Substitutions in a minibinder against a Tessaracoccus YbjN protein

The target was a YbjN domain-containing protein from Tessaracoccus.

Target sequence: MPDAVAPHPEFADDAATLAPITHERLVATLESMAFDFEEDDGVLTALIEGGHPCWFSITGPNDEEIALNIQARWRPSLDVSNLAQAFQTVNDWNGTQIFPRAITVPDENDNCVFVADFTQDFDRGVTDLQLENAIAVALTTTMNFLEYLNAQFPDALDDDYGFTGDDQPSAQ

Starting minibinder: SNVNISDEDMAAYLLAAIRFAKENGTDDDEEIKDFLREEVRKYFPDEEDQEAIVDEAIKLSKNFR

The predicted pose of the binder on its target:
Amino acid sequence: MPDAVAPHPEFADDAATLAPITHERLVATLESMAFDFEEDDGVLTALIEGGHPCWFSITGPNDEEIALNIQARWRPSLDVSNLAQAFQTVNDWNGTQIFPRAITVPDENDNCVFVADFTQDFDRGVTDLQLENAIAVALTTTMNFLEYLNAQFPDALDDDYGFTGDDQPSAQ
Amino acid sequence: SNVNISDEDMAAYLLAAIRFAKENGTDDDEEIKDFLREEVRKYFPDEEDQEAIVDEAIKLSKNFR
């Protein structure tokens, strides 16, 4: 099984010390990767391929900073008549894939929206290279899920009046 | 895309694209694709699979430039 890796000039730094994952390190890493994001009141947001809103944060119990969290909302909303298919789609994805976790929730009009949730614990710390790798895995797997939804609901892509809301979905 | 590639391998090609673009000061998709093709063909002999991997890595990399 190939671990196909292009040579990285920084391979010599793999012995870097584990350090706590923090919001500040997440911002610095996204900037060092030249990722196109906005920060507003501490909320890190982006639009990824297809116009899907995406949010980056460091989370944990009791407001501890221990886990990388990356959420994306599939841009279309589905009429409530799709509820059974939406649940089946979420269950099928989660039954076969580790990342991301698929969720369906109502929007303000009771339409079905889909959210991808990538969460990875770094409670023992993380190196800069490991954090870059986690972000890359999160985006890769999230895009796989969003394209899976495009295939499951191709007619939703023709209806571009789906809301591109600025609010991060609540996954609680 | 129906290419059989692990998430970790796909992420590695994404990172390779990001670092190549940064190190060479390039935003040229074809230049980055040429680099990625050389890396991908070492492990994926099917040309259709190679192009699918390269195209996906390029698409993802645009968020980083």

All structures and binding outcomes here are computed predictions, with no measurements behind them.

The first variant combined D9F and A11E, and computed binding fell steeply. Binder Asp9 had only grazed target Ala4, while Ala11 rested against target Ala136 and Val137. The variant had no reliable pose. A charged glutamate probably suited that nonpolar patch poorly, though the phenylalanine may have contributed.

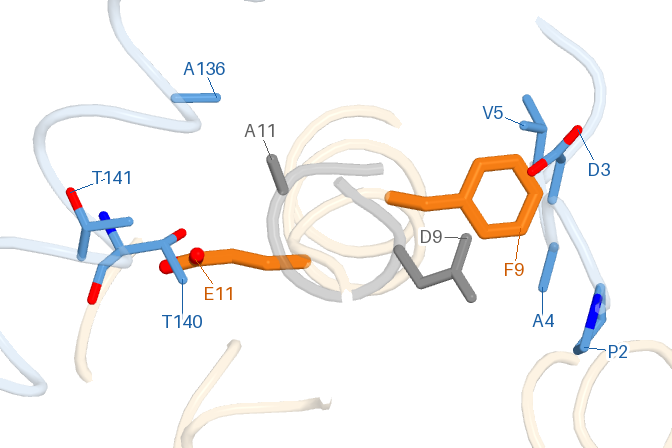
D9F and A11E on the earlier pose near target Ala4, Ala136 and Thr140, with old side chains gray, new ones orange and target residues blue. Only one of the repeated predictions is pictured each time, with dashes for its possible hydrogen bonds; the text follows the consensus of the predictions, so the two can differ.

D29T with N63S came out ahead in the prediction, and this variant became the working design. Binder position 29, in helix 2, made no lasting target contact either way. In helix 3, Asn63 had packed against target Phe35 and Ile48 and formed a backbone hydrogen bond with Asp36. Ser63 instead bonded backbone to backbone with target Glu49 and touched Met143. The smaller residue may have let the helix end settle differently, but neither substitution was tested alone.

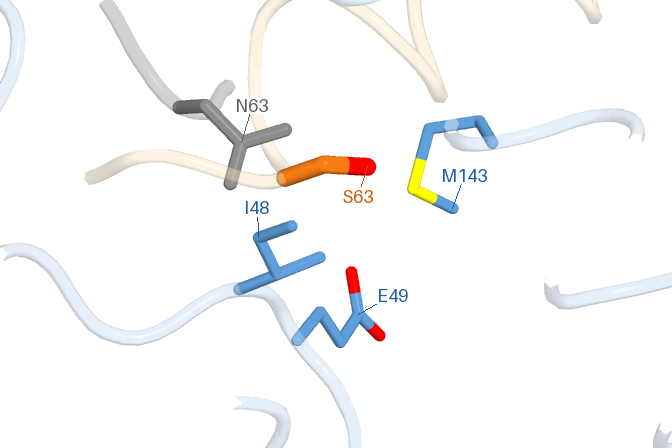
N63S, with the old binder laid onto the new pose, beside target Ile48, Glu49 and Met143.

L15V was predicted to be strongly deleterious. In the starting design, binder Leu15 reached from helix 1 to target Glu132, Asn133 and Ala136. With valine, no dependable pose emerged, perhaps because it is shorter and less suited to a helix.

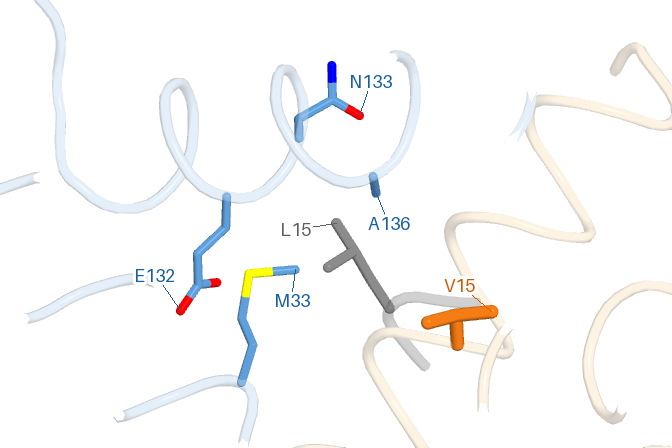
L15V on the earlier pose, facing target Met33, Glu132, Asn133 and Ala136.

The calculation favored E38K, which joined the working design. Neither glutamate nor lysine at this helix 2 position touched the target steadily, so contacts did not explain the gain. Reduced long-range repulsion from the acidic target is one possibility.

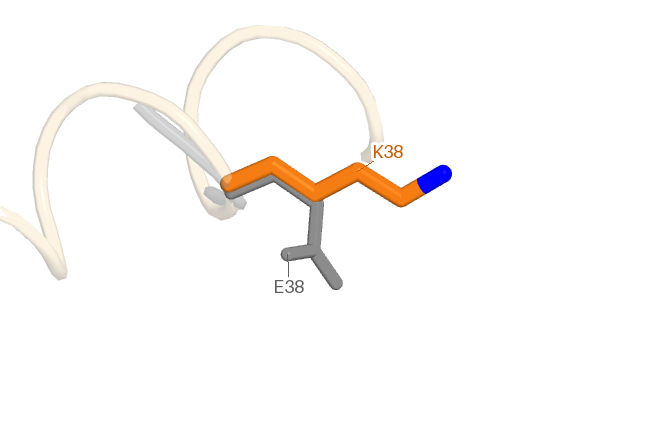
E38K, with no target residue close enough to draw.

K62R was predicted to be neutral and was not kept. Binder Lys62 had no stable partner, and arginine, carrying the same charge, merely brushed target Glu49.

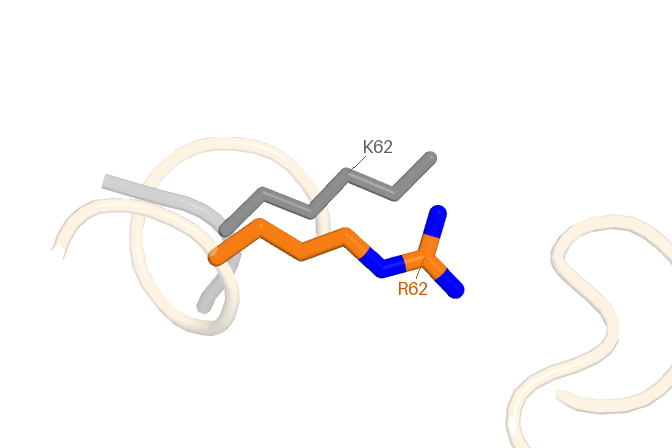
K62R, with no target residue within drawing range.

With A16L, computed binding stayed about level, so alanine remained. Both side chains packed from helix 1 against target Pro9 and Phe11. Binder Tyr43 replaced Tyr13 in packing on Pro9, and binder Phe64 picked up target Ala46 and Cys54. There seemed to be room for a larger nonpolar group, but no net reward.

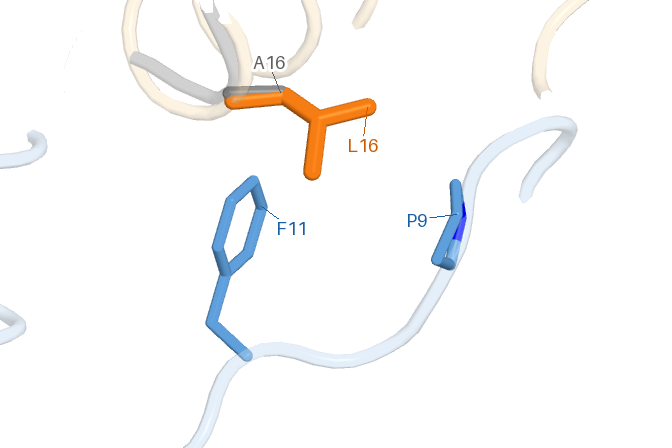
A16L against target Pro9 and Phe11.

E39V was expected to hurt badly. Binder Glu39, in helix 2, had lain against target Pro9, and the valine variant could not be placed with confidence. Glutamate's flexible carbon chain can cover a proline ring while its charge stays in water, which valine may have been unable to mimic.

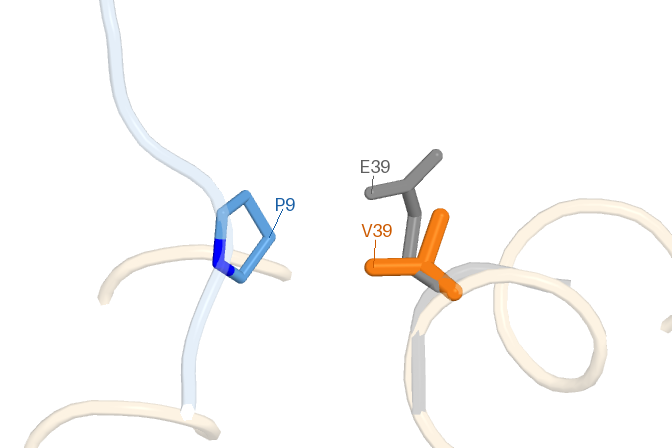
E39V on the earlier pose beside target Pro9.

Y43I came out far behind in the prediction. Binder Tyr43 had packed on Pro7 and His8 in the target's N-terminal loop, whereas isoleucine held no steady contact. The pose shifted: binder Leu15 gained target Ala136, but binder Asp9 and Ala12 lost their hold on the loop. The broad aromatic ring probably helped keep that loop in place.

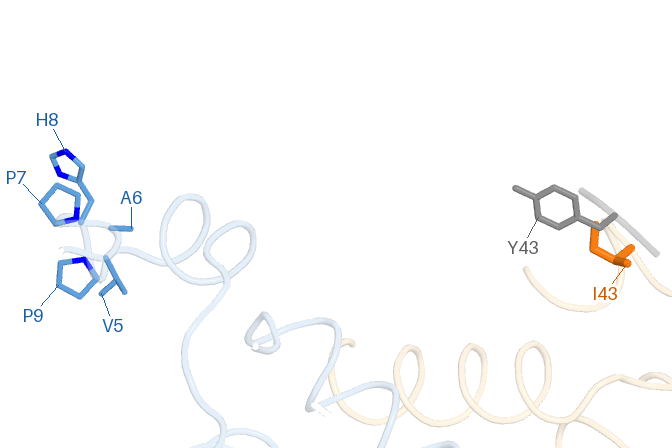
Y43I beside the target loop from Val5 to Pro9.

Y13W together with K59E lowered computed binding. Binder Trp13 preserved the tyrosine's hydrogen bond to the backbone of target Pro7 and its packing on His8 and Pro9. In helix 3, however, Lys59 had formed a salt bridge with target Glu147, and Glu59 instead sat near the like-charged target Glu49. The backbone bond from binder Ser63 also disappeared. Charge reversal was the likelier cause, though it was not isolated.

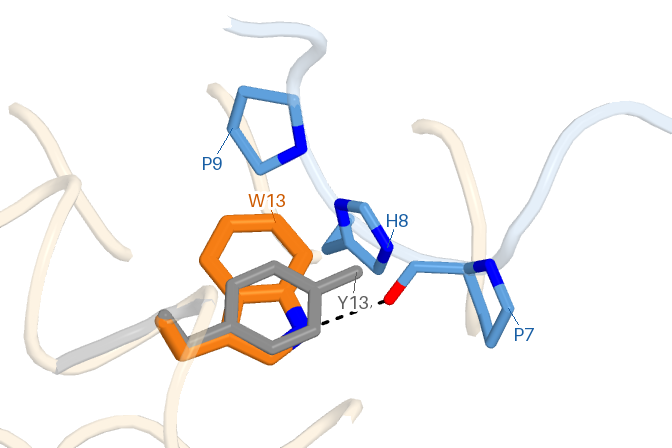
Y13W against target Pro7, His8 and Pro9.

The calculation heavily disfavored D7R. Binder Asp7, early in helix 1, had packed on target Thr141 and hydrogen-bonded to Asn144, and arginine left no credible pose. A short hydrogen-bond acceptor apparently fitted here better than a long cation, despite the target's overall acidity.

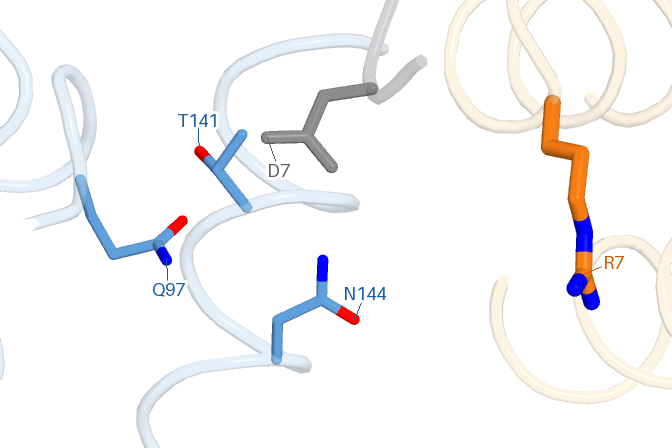
D7R on the earlier pose near target Gln97, Thr141 and Asn144.

For A12S with Y13D, predicted binding dropped sharply. Binder Ala12 had touched target His8, next to where Tyr13 gripped Pro7 through Pro9. The variant's placement was uncertain. Aspartate offers neither the ring nor the reach of tyrosine, a plausible cause, although serine's share was unknown.

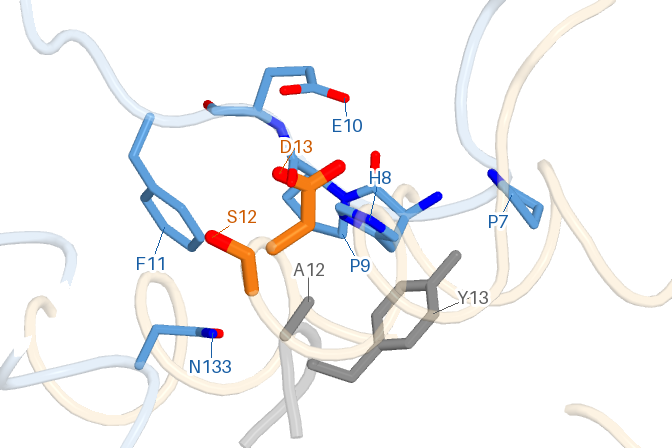
A12S and Y13D on the earlier pose near target Pro7, His8, Pro9 and Phe11.

D9N plus K22M was expected to be very damaging. Binder Asp9 had packed on target Pro7 and His8, and Lys22 on target Ser32, and no trustworthy pose remained. Both substitutions removed a charge while roughly preserving size, and these packing contacts did not explain so large an effect.

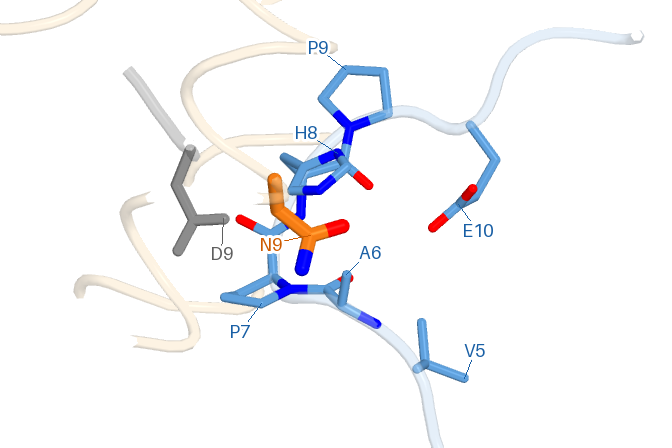
D9N on the earlier pose near target Pro7, His8 and Pro9.

A11N sent computed binding far down. Like alanine, binder Asn11 packed on target Ala136 and Val137, and it added a hydrogen bond to Thr140. Yet binder Asp7, Met10 and Ala16 lost their packing on target Thr141, Thr140 and Phe11, respectively, and new contacts from binder Leu15 and Phe64 did not compensate. Together with the earlier glutamate variant, this suggested that a larger polar residue here disturbs the close fit of helix 1.

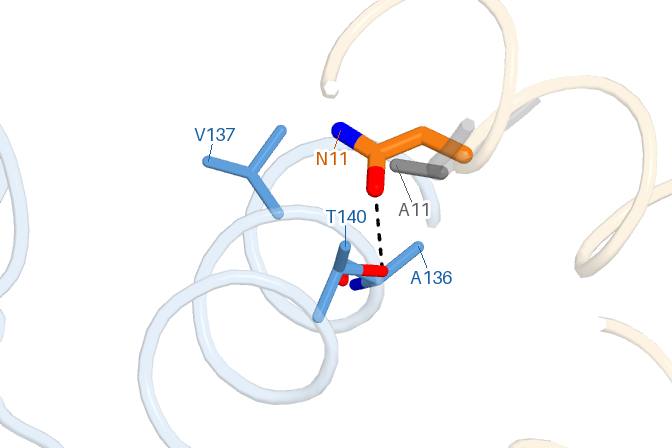
A11N against target Ala136, Val137 and Thr140.

The pair D7S and Y13F fell behind in the prediction. Binder Ser7 only skimmed target Thr140, Thr141 and Asn144, without aspartate's hydrogen bond. Phe13, lacking the hydroxyl, lost both the bond to target Pro7 and steady packing on the loop. Either loss could have mattered.

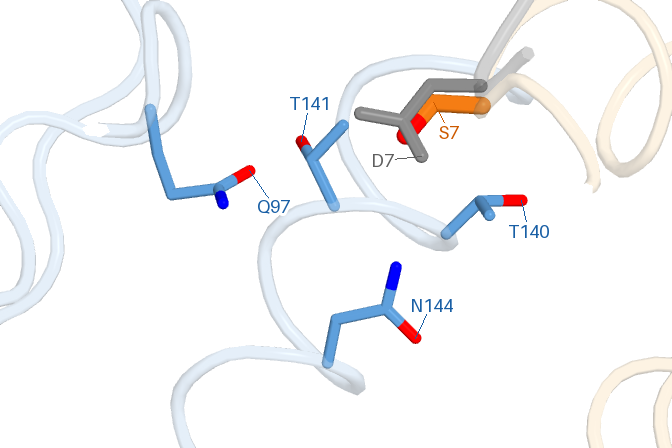
D7S near target Gln97, Thr140, Thr141 and Asn144.

Y13T with A16G was strongly disfavored by the calculation, and no convincing pose was found. Both substitutions trimmed binder side chains that had covered the target loop, Tyr13 at Pro7 through Pro9 and Ala16 at Pro9 and Phe11. Glycine may also have loosened helix 1.

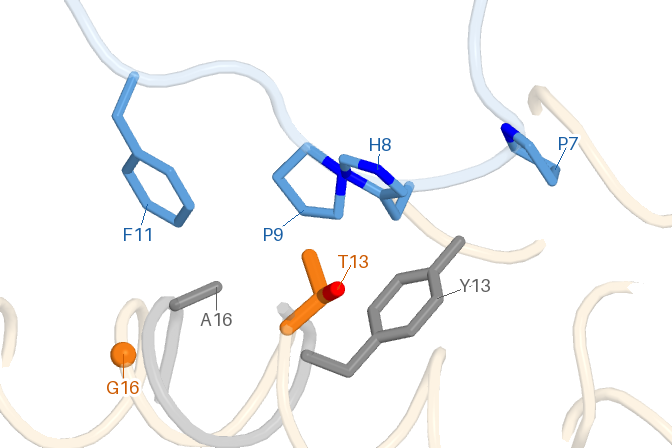
Y13T and A16G on the earlier pose beside target Pro7, His8, Pro9 and Phe11.

E39F was predicted to be severely deleterious. The working design had binder Glu39 against target Pro9, while the phenylalanine variant had no well-defined pose. Since a small and a large hydrophobic replacement both fared badly, glutamate's charge or flexibility probably mattered beyond simple packing.

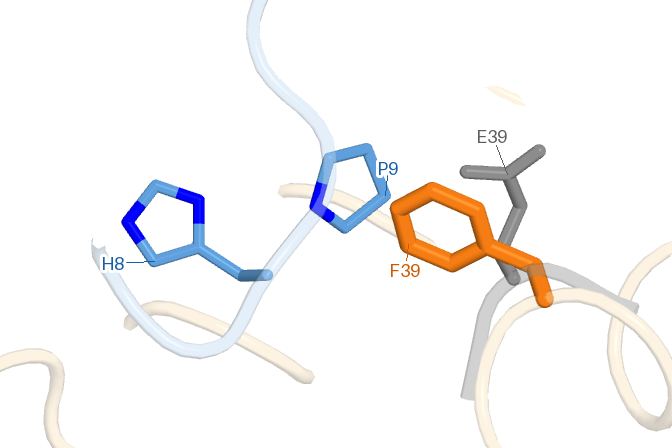
E39F on the earlier pose near target His8 and Pro9.

The best design overall carried D29T, E38K and N63S. It came out far ahead of the start in predicted binding, with a confidently modelled interface.

Final minibinder: SNVNISDEDMAAYLLAAIRFAKENGTDDTEEIKDFLRKEVRKYFPDEEDQEAIVDEAIKLSKSFR

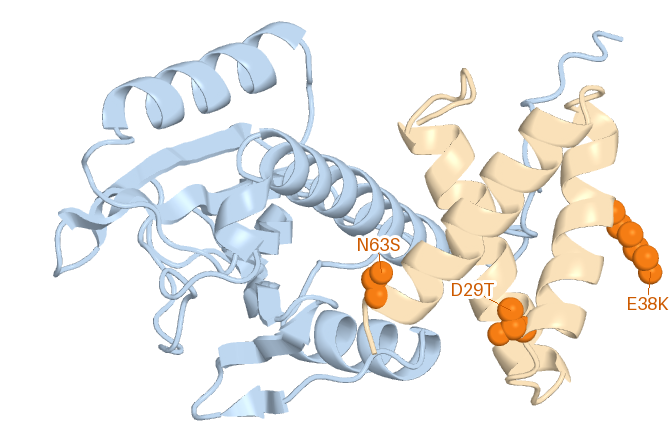
The final complex, with the target pale blue, the binder pale orange and side chains that differ from the start as orange spheres.

For this target, the predictions favor a binder whose first helix fits closely along the target helix from Glu132 to Asn144. On the binder, that means short, hydrogen-bonding Asp7, small nonpolar Ala11 and the reach of Leu15. Binder Met10, Leu14, Ile18, Leu60 and Phe64 supplied further nonpolar packing, and Arg19 paired with target Glu132, though none of these was varied.

The target's loop from Pro7 to Phe11 appears to want an aromatic hydrogen-bond donor at binder position 13, tyrosine at 43, glutamate at 39, and alanine or leucine at 16. In helix 3, the predictions favor keeping Lys59 opposite target Glu147, along with Ser63, which arrived with Thr29. Away from the interface, they prefer lysine to glutamate at 38. They argue against larger polar residues at 11, arginine at 7, valine at 15, hydrophobic replacements at 39, loss of the ring at 13 or 43, and probably a negative charge at 59.